Biochemist: The target is an RNA-binding protein from Rhodospirillum rubrum, and the binder is a nanobody, numbered sequentially rather than by an antibody scheme.

Target: MCMAKVVLTKADGGRVEIGDVLEVRAEGGAVRVTTLFDEEHAFPGLAIGRVDLRSGVISLIEEQNR

Starting binder: QVQLVESGGALVQPGGSLRLSCAASGFSISGSRVRWYRQAPGKEREWVAGMNLIIGRTSYEDSVKGRFTISRDDARNTVYLQMNSLKPEDTAVYYCNVRSYRNYWGQGTQVTVSS

Here is the predicted structure of the unmutated complex.
Amino acid sequence: MCMAKVVLTKADGGRVEIGDVLEVRAEGGAVRVTTLFDEEHAFPGLAIGRVDLRSGVISLIEEQNR
Amino acid sequence: QVQLVESGGALVQPGGSLRLSCAASGFSISGSRVRWYRQAPGKEREWVAGMNLIIGRTSYEDSVKGRFTISRDDARNTVYLQMNSLKPEDTAVYYCNVRSYRNYWGQGTQVTVSS
Repeated sequence: MCMAKVVLTKADGGRVEIGDVLEVRAEGGAVRVTTLFDEEHAFPGLAIGRVDLRSGVISLIEEQNR
Repeated sequence: QVQLVESGGALVQPGGSLRLSCAASGFSISGSRVRWYRQAPGKEREWVAGMNLIIGRTSYEDSVKGRFTISRDDARNTVYLQMNSLKPEDTAVYYCNVRSYRNYWGQGTQVTVSS
């Protein structure tokens, strides 16, 4: 069973990747990610952009919210 | 205790510069989105500039673009707004808004641009 991963690209082109993802929630202008090891990551100002079911990759994108 | 404090507001002449600070305590700003707003007397509060500290992207309202710059100092847990070429129209109370797990507002700092 492949574990999902969450990815995002910084403004400078750098890539951030979180593996072993169990849950991704998009709430109130933020994305929250829970991992297999009960770690939680919050990404204010981001949204879910793409979910690739073949690879299990969930891509986050910046939400422009004025 | 969680606190967000703006500072640096002052009276300056047109064409002058100021640097506003937004210092956080009780939480880290490094995983946050920061926005600056301002409110002039008798007007609605308006968005001025923003920086997503996760992504590193900045954005600016058209009237301040090229004149205002957001920067960060993670060691001091502080975000700055450098304001150059100030105009009387920039006179307002400036507010810092920081979004992390929760949404935090500072008390505001007064900027006055007049002769």

Where is the site?

Structural biologist: It spans target strands bearing Lys10, Ala42 to Pro44, and Glu62, plus nearby loop residues. All the structures and outcomes here are computed, and none has been checked at the bench. Each candidate is compared with the reference, the best design so far.

Biochemist: Could R99H weaken the interaction with the target?

Structural biologist: Unlikely; it should strengthen it greatly, and it becomes the reference. In CDR3, arginine hydrogen-bonds to the target's Gly28 backbone and rests against Pro44. Histidine gives up that bond and nestles against Gly29 and Pro44. Other contacts appear, including binder Ile54 with target Leu8, so the compact ring may let the binder settle closer.

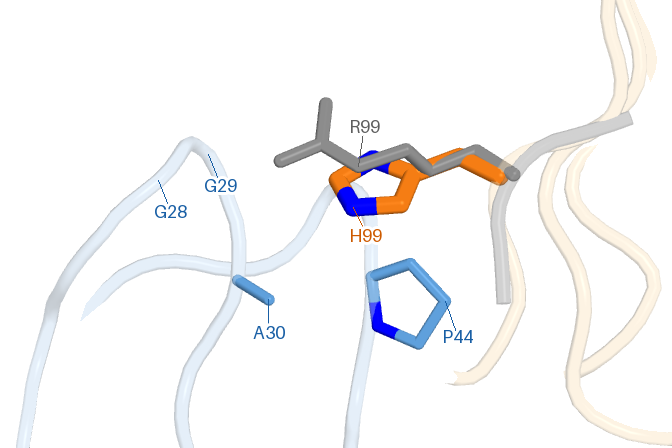
R99H near target Gly28, Gly29 and Pro44, with the old side chain gray, the new one orange and target residues blue. These views use one predicted model apiece and draw its polar contacts as dashes; the text counts only contacts that most of the models share.

Biochemist: Does combining N52V, R57Y, S59R and Y101W reduce affinity?

Structural biologist: Yes, predicted affinity falls sharply, and no reliable pose emerges. In the reference's CDR2, Asn52 hydrogen-bonds to the target's Pro44 backbone and Arg57 forms a salt bridge with target Glu62. Valine and tyrosine cannot reproduce those respective interactions, which may contribute.

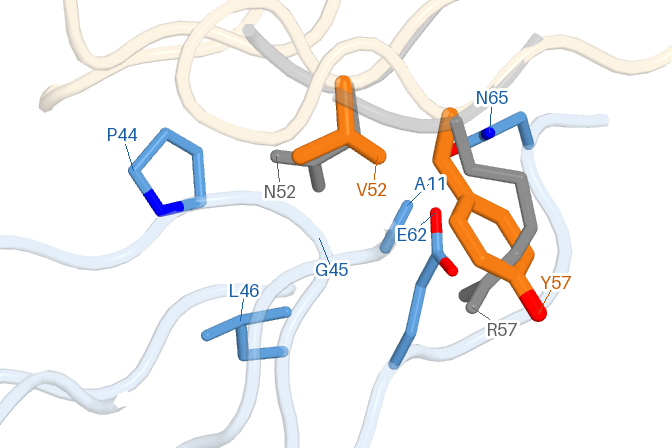
R57Y and N52V laid onto the earlier pose, near target Pro44 and Glu62.

Biochemist: We are deciding what to keep, so should a candidate with R33S, S100D and Y101D bind worse than the reference?

Structural biologist: Yes, it should bind far worse. Its placement is uncertain, but it shortens binder Arg33, which meets target Pro44, Gly45 and Asn65, and removes the ring covering target Ala42. Two new carboxylates could also be costly to bury.

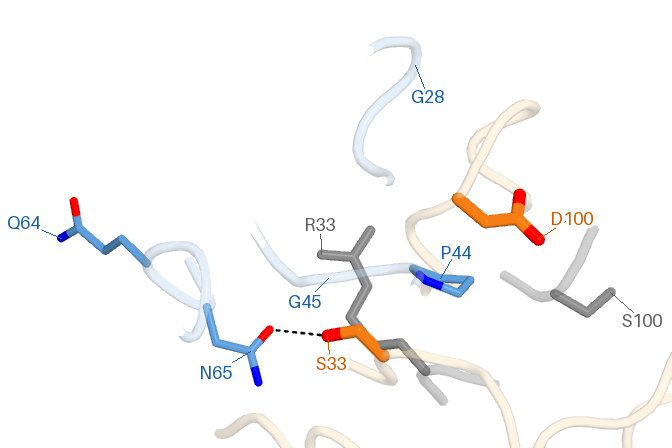
R33S and S100D near target Pro44, Gly45 and Asn65.

Biochemist: Could N52S, I55F and H99E weaken the interaction?

Structural biologist: Yes, they likely weaken it greatly. There is no dependable structure to explain why. Binder Ile55 normally fits among target Lys10, Ala11, Leu46 and Glu62, where phenylalanine may be too bulky, while glutamate would bring charge beside target Pro44.

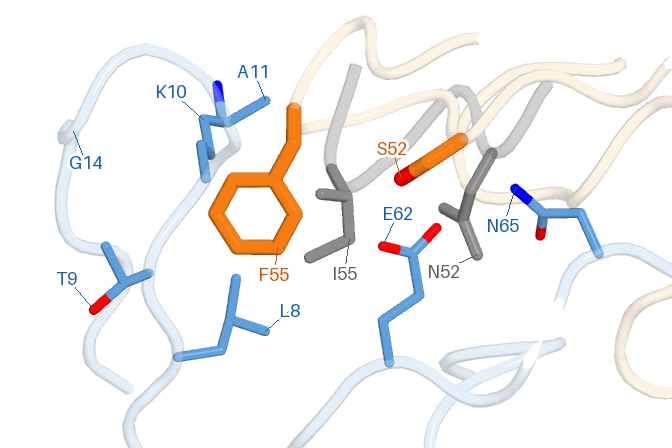
I55F and N52S laid onto the earlier pose, near target Lys10, Ala11 and Glu62.

Biochemist: Do N52L, S59Y and Y101E reduce affinity?

Structural biologist: Yes, computed affinity drops steeply, with the pose unresolved. Leucine cannot supply the side-chain hydrogen bond to target Pro44, and glutamate seems a poor substitute for a ring against target Ala42. Their effects cannot be separated from S59Y.

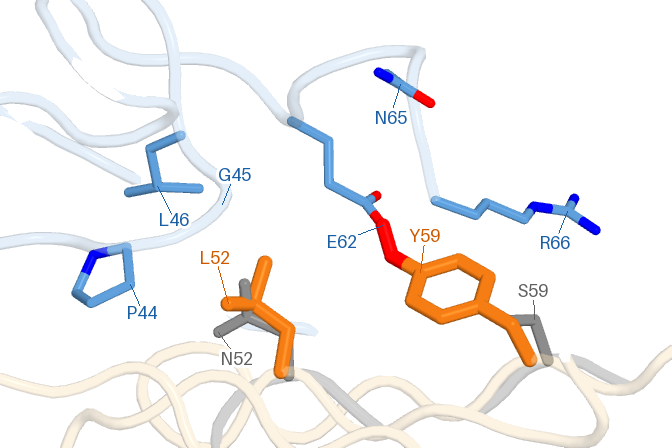
N52L and S59Y near target Pro44, Asn65 and Arg66.

Biochemist: Should the R33L, I55V and S100T candidate bind worse than the reference?

Structural biologist: No, it should bind better, and all three mutations carry forward. In CDR1, Leu33 keeps contact with target Pro44 and Asn65. Binder Val55 retains isoleucine's packing and its backbone hydrogen bond with target Ala11, while binder Thr100 only grazes the surface. Binder Tyr101 gains a hydrogen bond to the target's Glu40 backbone, though framework Trp47 loses one to target Asn65. No single mutation can take the credit.

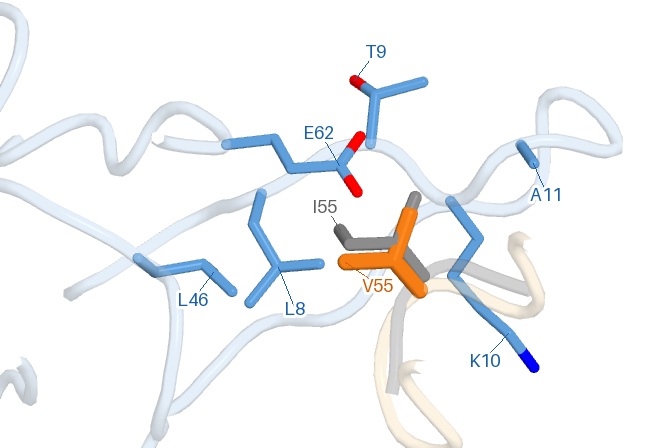
I55V among target Lys10, Ala11, Leu46 and Glu62.

Biochemist: Could G56Y weaken the interaction?

Structural biologist: Yes, a large weakening is predicted. This CDR2 glycine lies just within reach of target Ala11. Tyrosine reaches target Lys10, but binder Val55 stops packing against Ala11. Glycine may permit a loop shape that seats its neighbor properly.

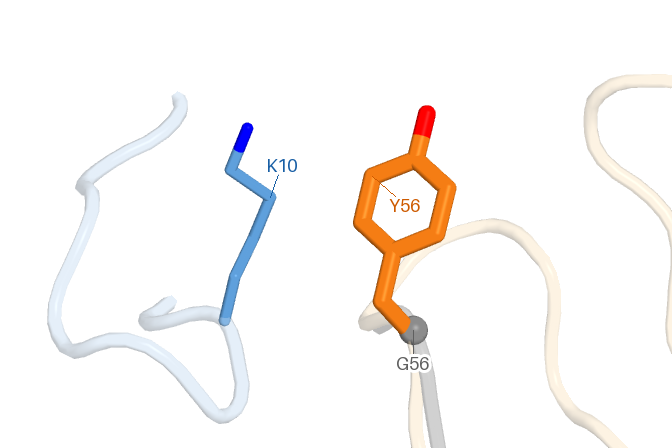
G56Y beside target Lys10.

Biochemist: Do N52V, I54L, H99F and Y101F reduce affinity?

Structural biologist: Yes, modelled affinity is much lower, and the binder has no clear placement. The mutations remove side-chain groups that hydrogen-bond to the target backbone at Pro44 and Glu40. Extra hydrophobicity apparently does not compensate.

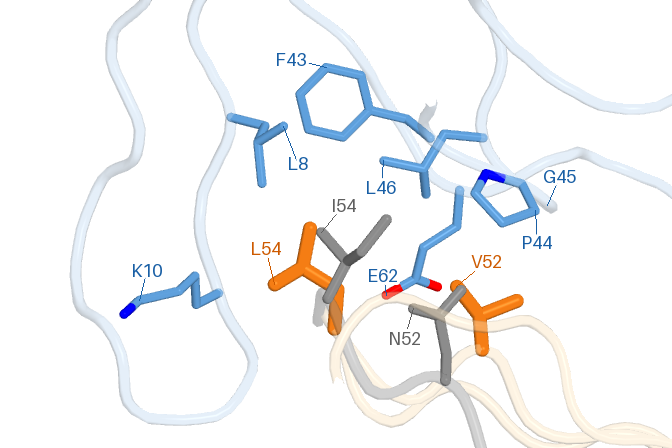
I54L and N52V near target Leu8, Phe43 and Pro44.

Biochemist: Should we expect worse binding from V55F, H99E, T100N and Y101D?

Structural biologist: Yes, it should be far worse than the reference. Without a trustworthy pose, I can only suspect crowding near target Ala11 and a penalty for placing acidic CDR3 side chains against target Ala42 and Pro44.

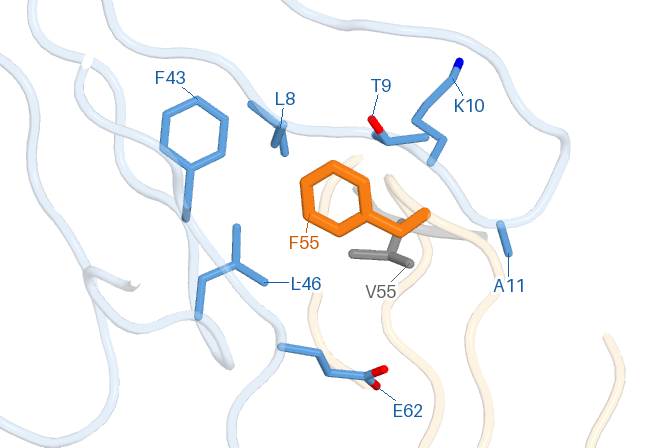
V55F near target Lys10, Ala11 and Leu46.

Biochemist: Could S32F weaken the interaction?

Structural biologist: Yes, it is predicted to weaken it severely. This CDR1 serine only brushes target Pro44, so lost contacts do not explain the result. Phenylalanine might crowd the interface or reshape the loop, but its pose is too uncertain to tell.

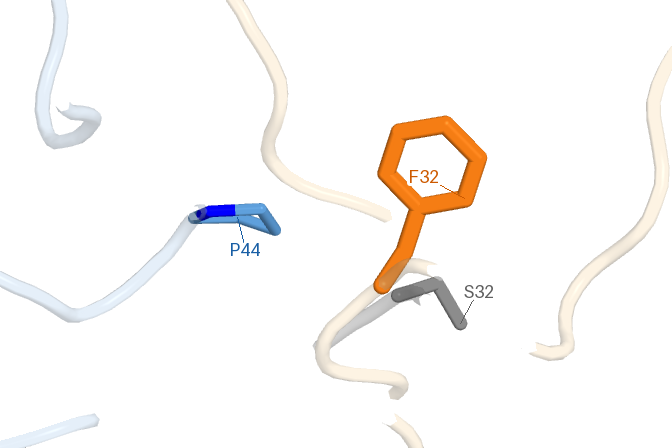
S32F laid onto the earlier pose, beside target Pro44.

Biochemist: Does L33A reduce affinity?

Structural biologist: Yes, predicted affinity decreases greatly. Leucine spans target Pro44 and Asn65, whereas alanine reaches only Pro44. Binder Arg35 also loses its hydrogen bond to the target's Arg66 backbone. The position seems to need more reach than a methyl group offers.

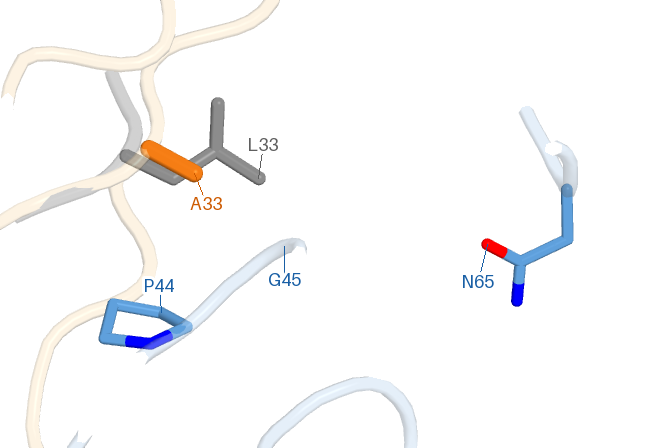
L33A near target Pro44, Gly45 and Asn65.

Biochemist: Should the G31F, L33S, V55Y and Y101D candidate bind worse than the reference?

Structural biologist: Yes, much worse binding is expected, and no convincing complex emerges. The mutations shrink side chains that cover target Pro44 and Ala42 while adding bulk near target Ala11. Either could hurt.

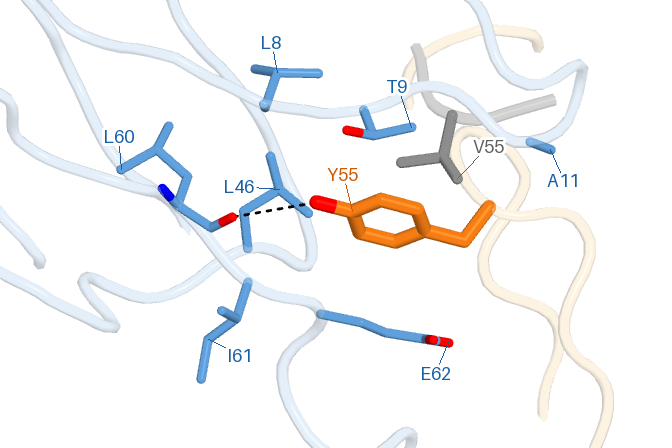
V55Y near target Ala11, Leu46 and Glu62.

Biochemist: Could L33F, V55L, R57I and Y101H weaken the interaction?

Structural biologist: Yes, they should weaken it considerably. The new contacts are uncertain, although isoleucine cannot keep the salt bridge to target Glu62. The other mutations also alter packing residues, so the cause remains open.

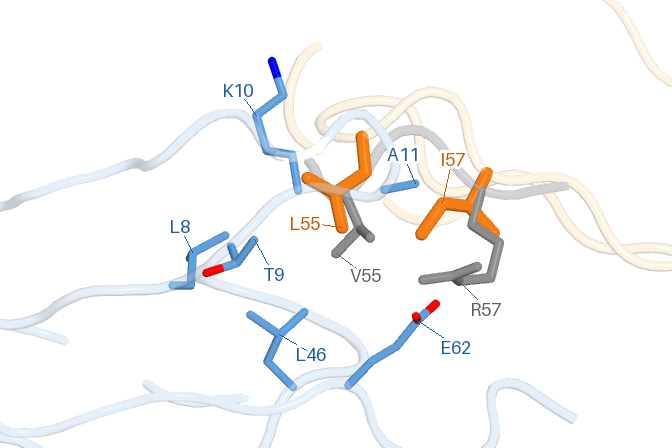
V55L and R57I laid onto the earlier pose, near target Ala11 and Glu62.

Biochemist: Does R57Y alone reduce affinity?

Structural biologist: Yes, computed affinity falls a long way. Tyrosine still lies against target Ala11 and Glu62, but the salt bridge disappears. Binder Val55 loses packing with both, and binder Tyr101 loses its bond to target Glu40. This suggests that the charge pair steadies the wider interface.

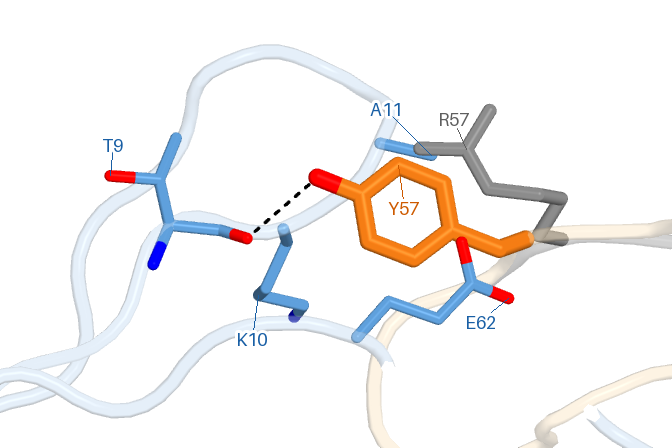
R57Y beside target Ala11 and Glu62.

Biochemist: As we choose what to keep, should V55L, H99Y, T100S and Y101H make binding worse?

Structural biologist: Yes, it should be far worse. Binder Leu55 keeps the backbone bond to target Ala11 but no longer packs against it or Lys10. Binder Tyr99 gains a bond to the target's Gly28 backbone, yet binder His101 merely skims target Arg32, giving up tyrosine's contacts from Glu40 to Ala42. The losses probably outweigh the gain.

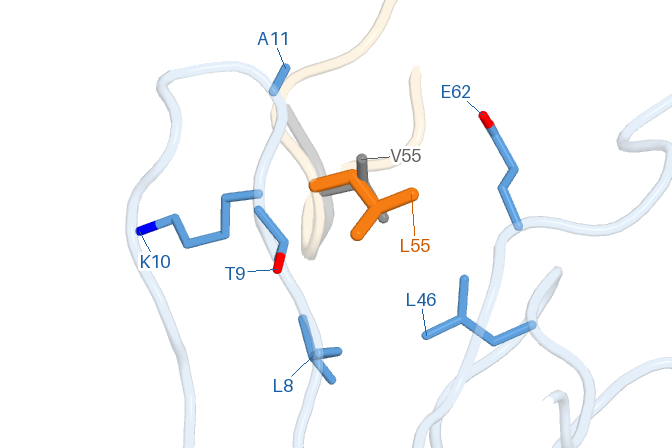
V55L near target Lys10, Ala11, Leu46 and Glu62.

Biochemist: Could R35N, T100R and Y101F weaken the interaction?

Structural biologist: Yes, a large loss is predicted, with no settled pose. Asparagine may be too short to reach target Arg66, phenylalanine lacks the hydroxyl for bonding to target Glu40, and the added arginine might repel target Arg32.

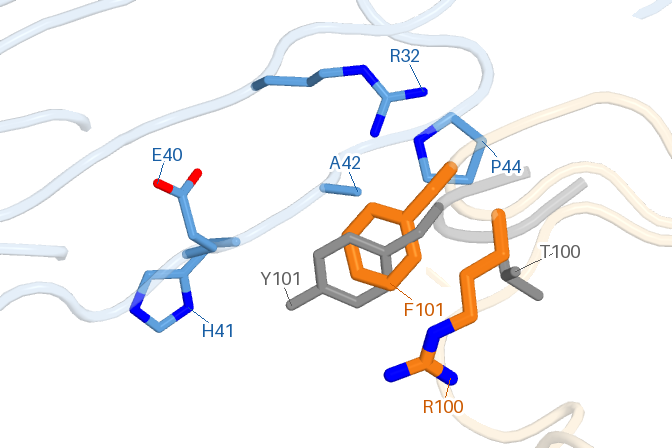
Y101F and T100R laid onto the earlier pose, near target Arg32, Glu40 and Ala42.

Biochemist: Do G31P, L33I, N52M and Y101H reduce affinity?

Structural biologist: Yes, expected affinity drops sharply. The geometry is unreliable, but methionine forfeits asparagine's hydrogen bond to target Pro44, and proline could constrain CDR1. Neither effect is isolated.

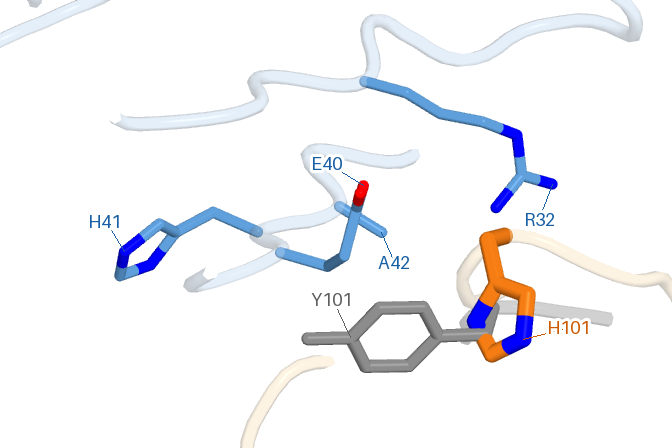
Y101H laid onto the earlier pose, near target Arg32, Glu40, His41 and Ala42.

Biochemist: Should the T58A candidate bind worse than the reference?

Structural biologist: No, it should bind about the same, so the reference stays. Neither side chain at this CDR2 position makes a lasting target contact, which probably explains the tolerance.

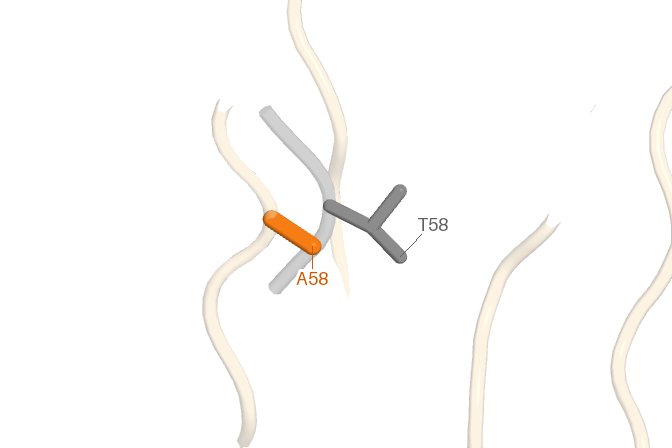
T58A, with no target residue close enough to be drawn.

Biochemist: Could G31K, R35K, T58A and Y101L weaken the interaction?

Structural biologist: Unlikely; they should strengthen it, and this becomes the reference. Binder Leu101 rests against target Arg32 and Ala42 without tyrosine's hydrogen bonds. Binder Lys35 loses arginine's bond to target Arg66, and both new lysines touch the target only lightly. T58A makes little difference alone, and some CDR2 packing is lost. These contacts do not explain the improvement.

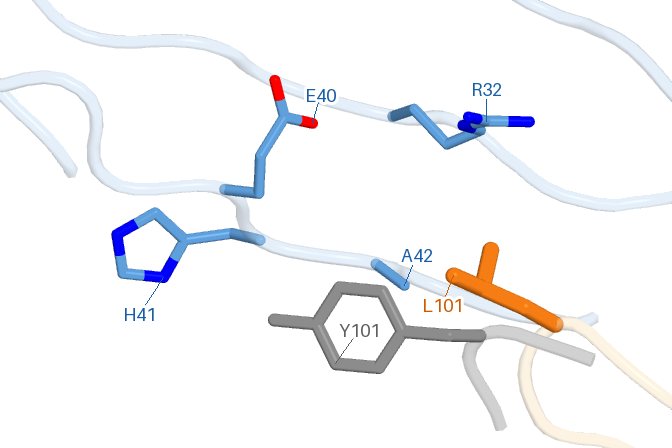
Y101L near target Arg32, Glu40, His41 and Ala42.

Biochemist: Which design is best overall?

Structural biologist: That one, carrying G31K, R33L, R35K, I55V, T58A, R99H, S100T and Y101L. It is predicted to bind far better than the start, with moderate confidence in its interface.

Final binder: QVQLVESGGALVQPGGSLRLSCAASGFSISKSLVKWYRQAPGKEREWVAGMNLIVGRASYEDSVKGRFTISRDDARNTVYLQMNSLKPEDTAVYYCNVHTLRNYWGQGTQVTVSS

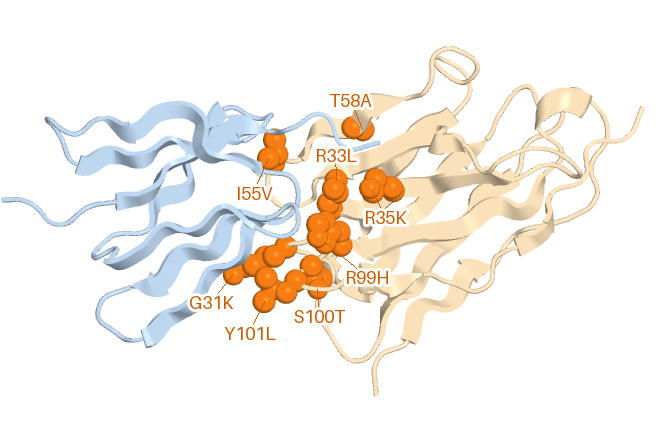
The final complex, with the target pale blue, the binder pale orange and side chains that differ from the start as orange spheres.

Biochemist: What does this target want from a binder?

Structural biologist: The predictions favor a closely fitted CDR2. There, Asn52 donates a hydrogen bond to the target's Pro44 backbone, and hydrophobic Ile54 meets target Leu8 and Phe43. A compact branched residue at binder position 55 pairs backbones with target Ala11, and positively charged Arg57 engages target Glu62.

Around target Pro44, they favor binder Leu33 for its reach and His99 in place of arginine; in the final model, that histidine also bonds to the target's Gly28 backbone. Binder position 101 can cover target Ala42 with leucine or tyrosine, while framework aromatics Tyr37 and Trp47 hold target Arg66.

The clearest things to avoid in the binder are large rings at 32 or 56, trimming 33 to alanine, and losing the charge at 57. Replacing Asn52, putting aromatics at 55 and adding acids to CDR3 also look unfavorable, though that evidence comes only from combined mutations.